# Mutating a nanobody against a Rhodobiaceae DUF3126 domain-containing protein

Target, a DUF3126 domain-containing protein from a Rhodobiaceae bacterium: MKNDEVLSIQRYLRMVFENDSINLRKKDSESNMVNFFVSEENFGEISKDIDPDELDISYSLNVPLKKSLKDTDSLENTLRKIFENSKIILSERGSIEDSKEVTISKTDGDDEFIGVVFEDDNDSCTFSMPILDFDL

Starting nanobody: QVKLQESGGGLVQPGGSLRLSCASSVPVSRFFTMGWYRQAPGKQRELVAGIKVGRSTGYADSVKGRFTISRDDAKNTVFLQMNSLTTEDTAVYYCNAITLTGRDFDYYWGQGTQVTVSS

Predicted structure:
Amino acid sequence: MKNDEVLSIQRYLRMVFENDSINLRKKDSESNMVNFFVSEENFGEISKDIDPDELDISYSLNVPLKKSLKDTDSLENTLRKIFENSKIILSERGSIEDSKEVTISKTDGDDEFIGVVFEDDNDSCTFSMPILDFDL
Amino acid sequence: QVKLQESGGGLVQPGGSLRLSCASSVPVSRFFTMGWYRQAPGKQRELVAGIKVGRSTGYADSVKGRFTISRDDAKNTVFLQMNSLTTEDTAVYYCNAITLTGRDFDYYWGQGTQVTVSS
């Protein structure tokens, strides 16, 4: 990923989570992945996705949580701690049971749907947040 | 099964206006984002406009100020209002929707509607 891409994504994430401690660190100069840090701790990674139809360049933030999907209060508290953001809310997805919606509550606007927490193979969860070109 | 159906294309003179509609077989509130793409002959499909739940919108630079994307959750429909059309806007316009299915995104596409801007 190029430096200007990384900086744009970092700026976007800092705005969304209201957290200037978010920083992205390259693995190497040729990687389509960057490490996702809050302060000095690595919580996950951002990968550059190629649209299956080759229509968009988009990115995905993935943060492993090592928590069960059924433990909603613990998941919500874990996300709030990682991102240092007390406005993060998990909610059910209607009849969808294999993931939960993640929103950020806004005091001066509509709540923002940012991604999902979904169950991995080992009874643990991952927070996944898509980042589209038009977000940047 | 998600189905997207575009309508509202056609022939229009330069400077004219069209409104495209994209009807969804499921509530549009289920999608992470919906948008409009277009493909002119011999060119790659390109983003025109996108809209997220929570009202965030984005536009390609070539259409900013001329095109407006909107959604009507009660009608399960997303709209693209296209004003001040030029011949450069001639293309097949595709509705797109993205759902989050765990680790990856699922993309849904309409069949497309032709827009032709010609004297």

The target site combined a hydrophobic strand surface (Phe113 to Val116, Phe118, Pro130) with nearby Leu132 and Phe134, bordered by acids including Asp56, Asp110, Asp120 and Asp135. Numbering is sequential along each chain, without an antibody scheme. All structures and binding effects here were computational predictions, not measurements.

## The strand surface and its edges

According to the prediction, F32M+R103M made the binder worse at holding the target. In CDR1, Met32 kept target Phe113 and Pro130 but lost Ile114. In CDR3, Met103 packed against target Asn62 and Phe118 but gave up the Asp120 salt bridge. Either loss could have mattered, and the starting design remained the current lead.

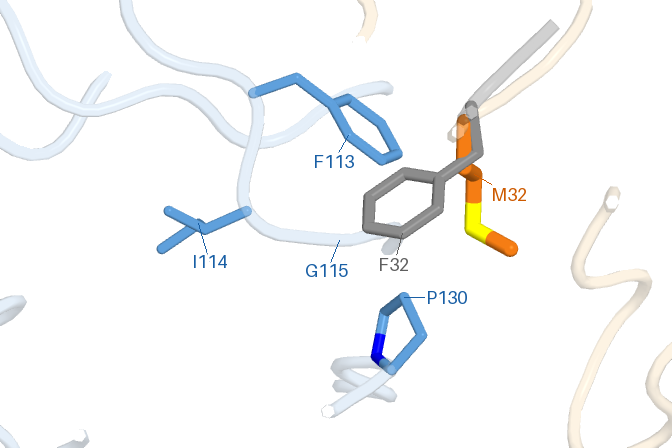
F32M, with the old side chain gray, the new one orange, and target residues including Phe113, Ile114 and Pro130 blue. Here and below, any dashes link polar atoms that lie close in one sampled model; the discussion ignores those that don't recur across predictions.

Under Y107M, the modelled interaction was essentially unaffected, and the mutation was dropped. Tyr107 had no consistent partner, while Met107 reached target Leu55. Binder Phe105 meanwhile lost target Pro130, perhaps cancelling the gain.

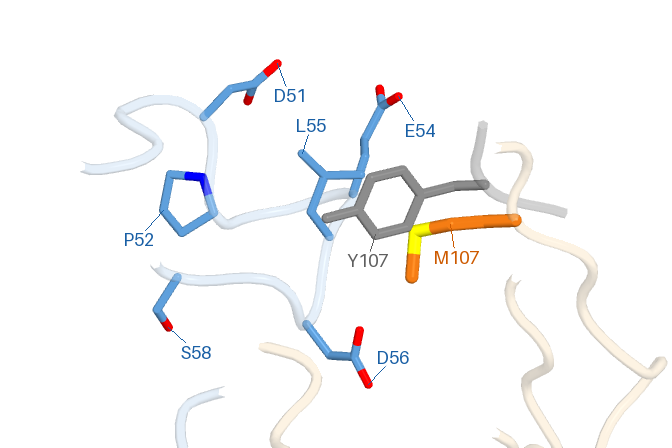
Y107M near target Glu54, Leu55 and Asp56.

Introducing F32M+R103E decreased predicted affinity. Met32 again lost target Ile114, and Glu103, though still against target Phe118, replaced the Asp120 salt bridge with a likely repulsion. Binder Leu100 also came off target Pro130.

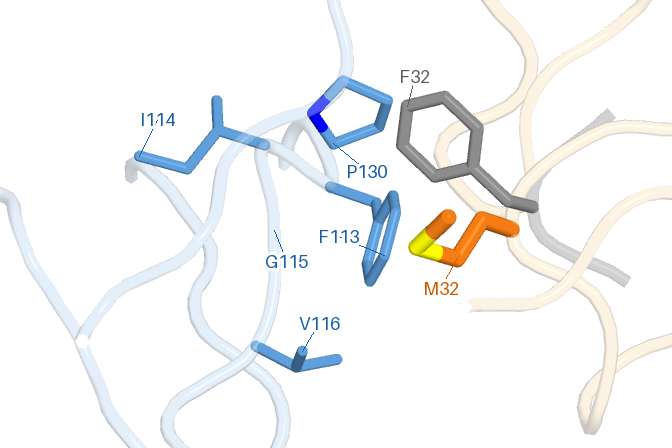
F32M beside target Phe113, Ile114 and Pro130.

The CDR2 mutant S56I+G58D was predicted to hold the target far less well. Ser56 and Gly58 had only grazed target Glu112 and Phe134, respectively. The mutant could not be placed reliably, so contacts offered no explanation, though aspartate may have been unwelcome near this acidic edge.

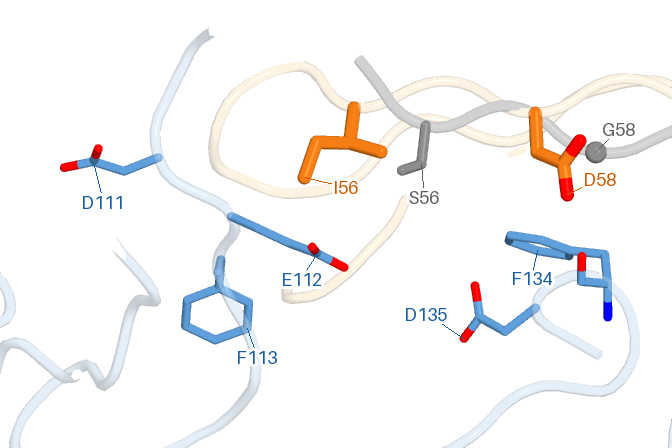
S56I+G58D with target Glu112, Phe134 and Asp135.

With G102L, the computed interaction was disfavoured. Gly102 had lain loosely beside target Val116, Phe118 and Ser128, whereas leucine merely brushed Asp98 and Phe118. The added bulk bought no firm packing, and the loop may have needed glycine's flexibility.

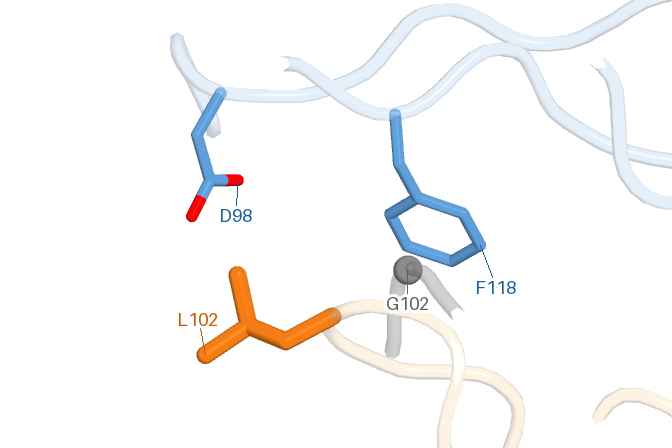
G102L near target Asp98 and Phe118.

Introducing F32H+K52R+G58Q lowered expected affinity. His32 lost target Ile114, as methionine had. Arg52 kept the salt bridge to target Asp135 but traded Phe134 packing for a hydrogen bond to Tyr12, while Gln58 gained target Phe134 and the Asp135 backbone. The new contacts apparently did not cover the losses.

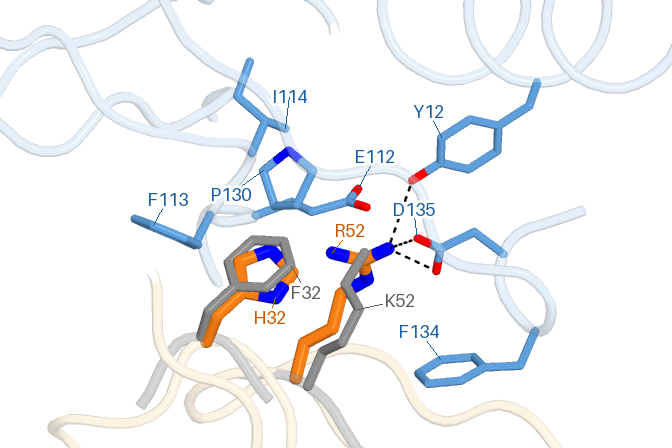
F32H+K52R with target Tyr12, Phe113, Phe134 and Asp135.

## CDR3 and the acidic rim

T99F made the binder better at holding the target, according to the prediction. Thr99 had lacked a stable contact, whereas phenylalanine rested against target Ile96, plausibly burying hydrophobic surface. Binder Arg103 also gained a hydrogen bond to the target's Glu119 backbone. This mutant became the current lead.

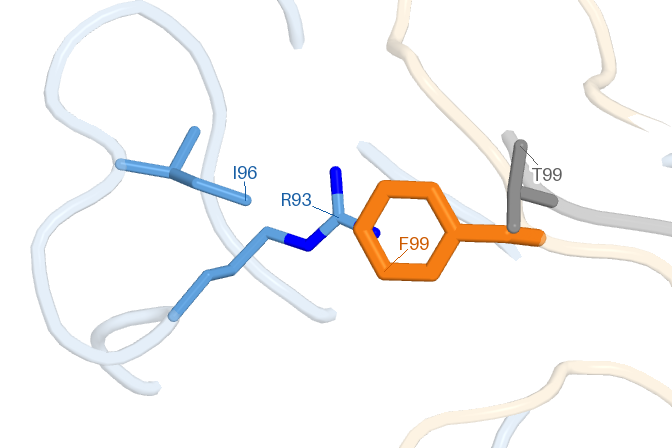
T99F beside target Arg93 and Ile96.

On that background, F105L left the modelled interaction about the same and was not kept. Leucine retained target Pro130 but lost Ile57, suggesting that the aromatic ring was dispensable.

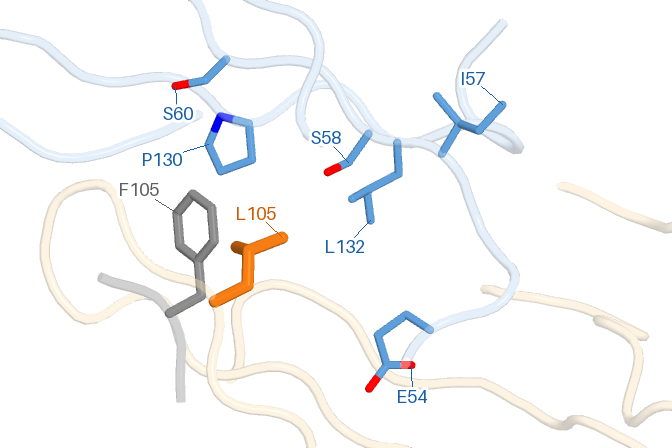
F105L with target Ile57 and Pro130.

Introducing K52H left predicted affinity roughly unchanged, so the current lead stood. Lys52 had hydrogen-bonded to target Tyr12 and formed a salt bridge with Asp135. Histidine gave those up but stayed against target Phe134 and hydrogen-bonded to Asp135, apparently an even trade.

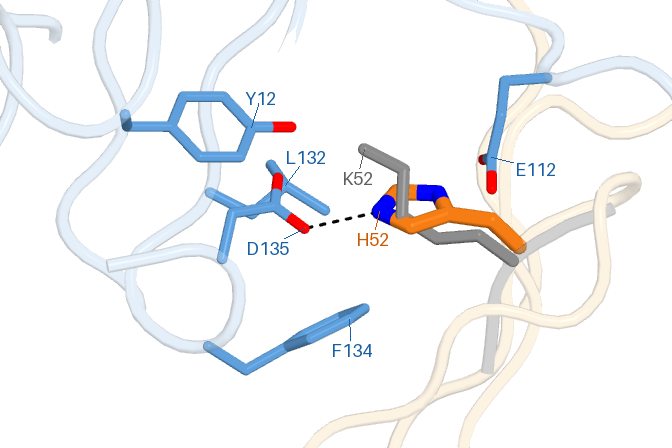
K52H near target Tyr12, Phe134 and Asp135.

G102W+Y107H was predicted to weaken the binder's hold. Trp102 engaged target Phe118 and the Glu119 backbone, but binder Arg103 lost those same contacts. His107 also lost the hydrogen bond and packing that Tyr107 made with target Glu54 in the current lead.

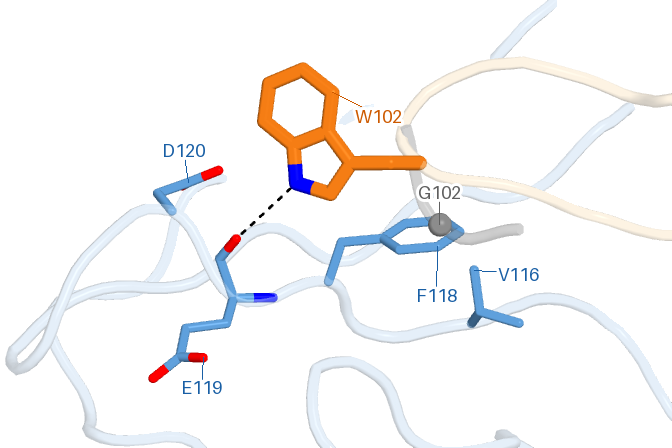
G102W beside target Phe118 and Glu119.

Under K52H+S56R+Y107K, the computed interaction was favoured, and this became the current lead. Where Ser56 had no lasting partner, arginine formed salt bridges with target Glu112 and Asp135 and hydrogen-bonded to Tyr12. Lys107 exchanged target Glu54 for salt bridges with Asp51 and Asp56, although binder Tyr37 lost Asp56. Since K52H alone had been neutral, the new positive charges probably supplied the gain, in unknown shares.

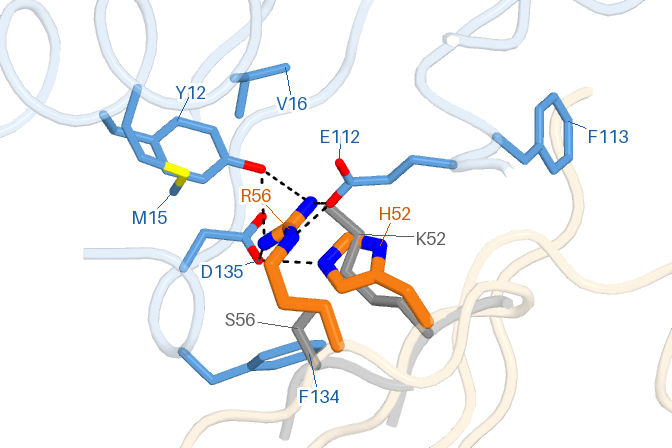
K52H+S56R with target Tyr12, Glu112, Phe134 and Asp135.

## The hydrophobic centre and its neighbours

Introducing L100Y sharply decreased predicted affinity. Leucine had nestled among target Phe113, Gly115, Val116 and Pro130. Tyrosine kept Pro130 and the backbone hydrogen bond to target Arg93 and added a bond to Ser128, but abandoned the rest. Binder Arg103 also lost its salt bridge to target Asp120. The longer, polar-tipped ring probably fitted this patch poorly.

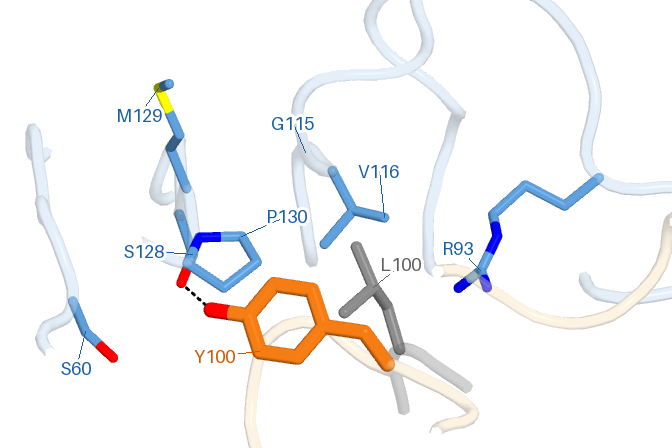
L100Y among target Arg93, Val116, Ser128 and Pro130.

According to the prediction, I51W+R55K+I98N made the binder far worse at holding the target. Lys55 preserved the salt bridge to target Asp110, and Trp51, like isoleucine, hardly reached Phe134. Asn98 lost target Leu132, and binder Leu100 lost Phe113. Reduced hydrophobic packing or distortion by the bulky tryptophan could each have contributed.

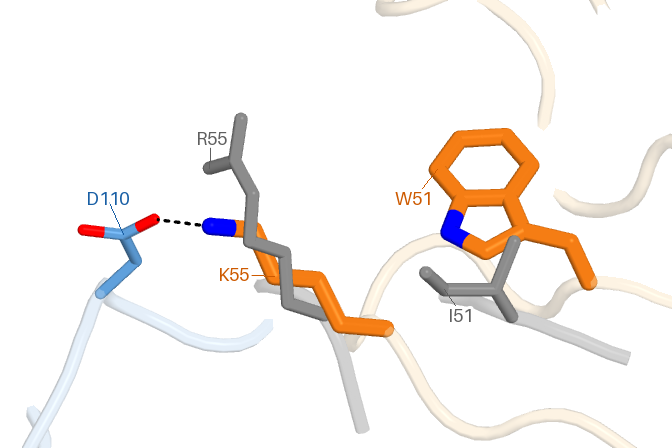
I51W+R55K with target Asp110.

With H52K+R56T+F99Y, the modelled interaction was disfavoured. Lys52 regained its salt bridge to target Asp135, and Tyr99 only skimmed target Arg93 and Ile96, as Phe99 did by then. Thr56 lost arginine's bonds to target Tyr12, Glu112 and Asp135, a plausible cause that was not tested alone.

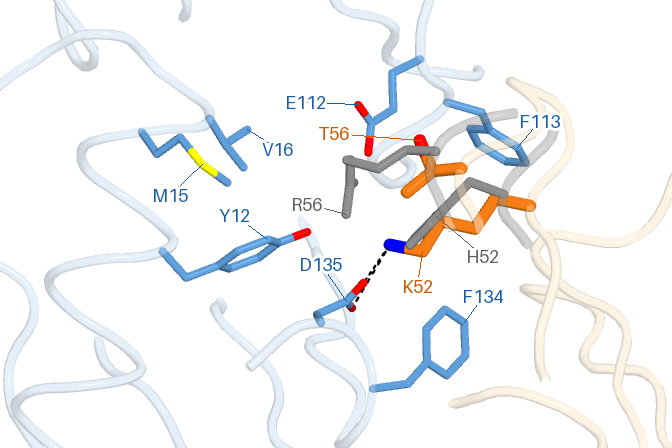
H52K+R56T near target Tyr12, Glu112 and Asp135.

Introducing F99W left expected affinity about the same, so Phe99 stayed. Tryptophan sat more firmly on target Ile96 and binder Tyr37 gained a hydrogen bond to target Asp133, but the contacts did not reveal why no benefit followed.

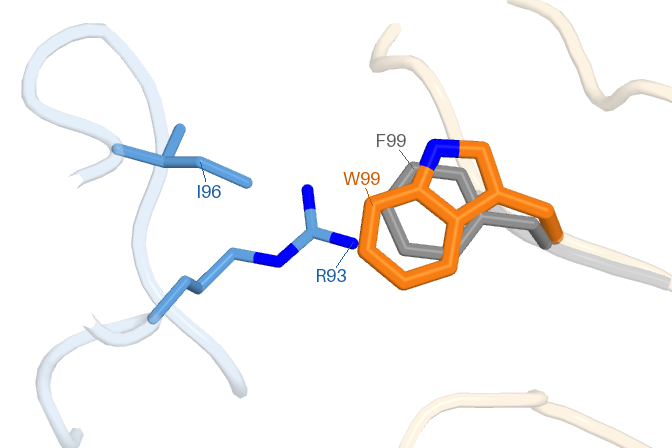
F99W beside target Arg93 and Ile96.

## CDR2 around target Glu112 and Phe113

T33A+V53R was predicted to improve the binder's hold and became the current lead. Arg53 kept valine's packing against target Phe113 and added a salt bridge to Glu101, a natural use of arginine's hydrocarbon stem and charged tip. Ala33 retained target Phe134 but lost Leu132, and binder Tyr37 gained target Asp133. Neither mutation was tested separately.

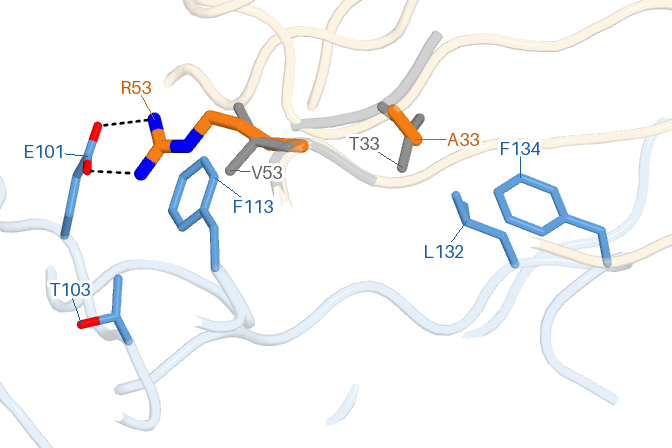
T33A+V53R with target Glu101, Phe113 and Phe134.

Under S29T+G54S+F105I, the computed interaction was essentially unaffected, and the mutant was set aside. Thr29, like serine, had no regular partner. Ser54 hydrogen-bonded to target Glu112, which glycine had only grazed, and Ile105 packed against target Pro130 where Phe105 had become loosely engaged.

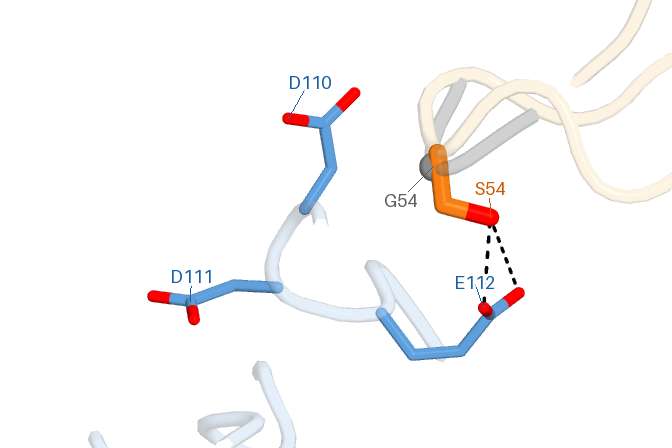
G54S near target Asp110, Asp111 and Glu112.

Introducing G54S alone also left predicted affinity about unchanged, and it was not kept. The hydrogen bond to target Glu112 reappeared, but may only have replaced bonds to water.

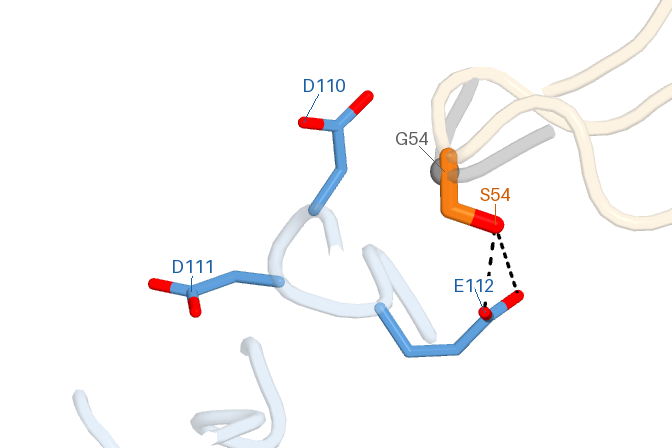
G54S beside target Asp110, Asp111 and Glu112.

## The whole interface

The best design carried T33A+K52H+V53R+S56R+T99F+Y107K. It was predicted to bind far better than the start, with a confidently modelled interface.

Final sequence: QVKLQESGGGLVQPGGSLRLSCASSVPVSRFFAMGWYRQAPGKQRELVAGIHRGRRTGYADSVKGRFTISRDDAKNTVFLQMNSLTTEDTAVYYCNAIFLTGRDFDKYWGQGTQVTVSS

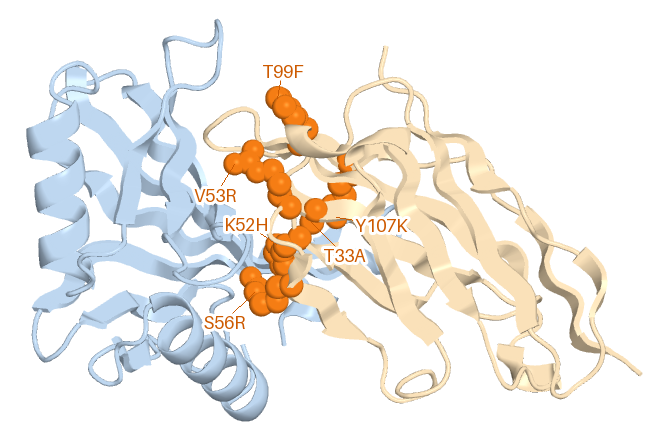
The final complex, with the target pale blue, the binder pale orange and side chains differing from the start as orange spheres.

The predictions favoured a hydrophobic centre: binder Phe32 and Leu100 on the target's Phe113 and Pro130 surface, Ile98 on Leu132, and an aromatic at binder position 99 near target Ile96. Around it, they favoured long cationic side chains facing target acids: Arg53 at Glu101, Arg55 at Asp110, Arg56 at Glu112 and Asp135, and Lys107 at Asp56. Binder position 52 accepted histidine or lysine against target Phe134 and Asp135.

They disfavoured tyrosine at binder position 100 and bulk in place of Gly102. On the evidence of combined mutations only, they also argued against replacing Phe32, Ile51, Ile98 or Arg103, and against adding negative charge beside the target's acidic rim.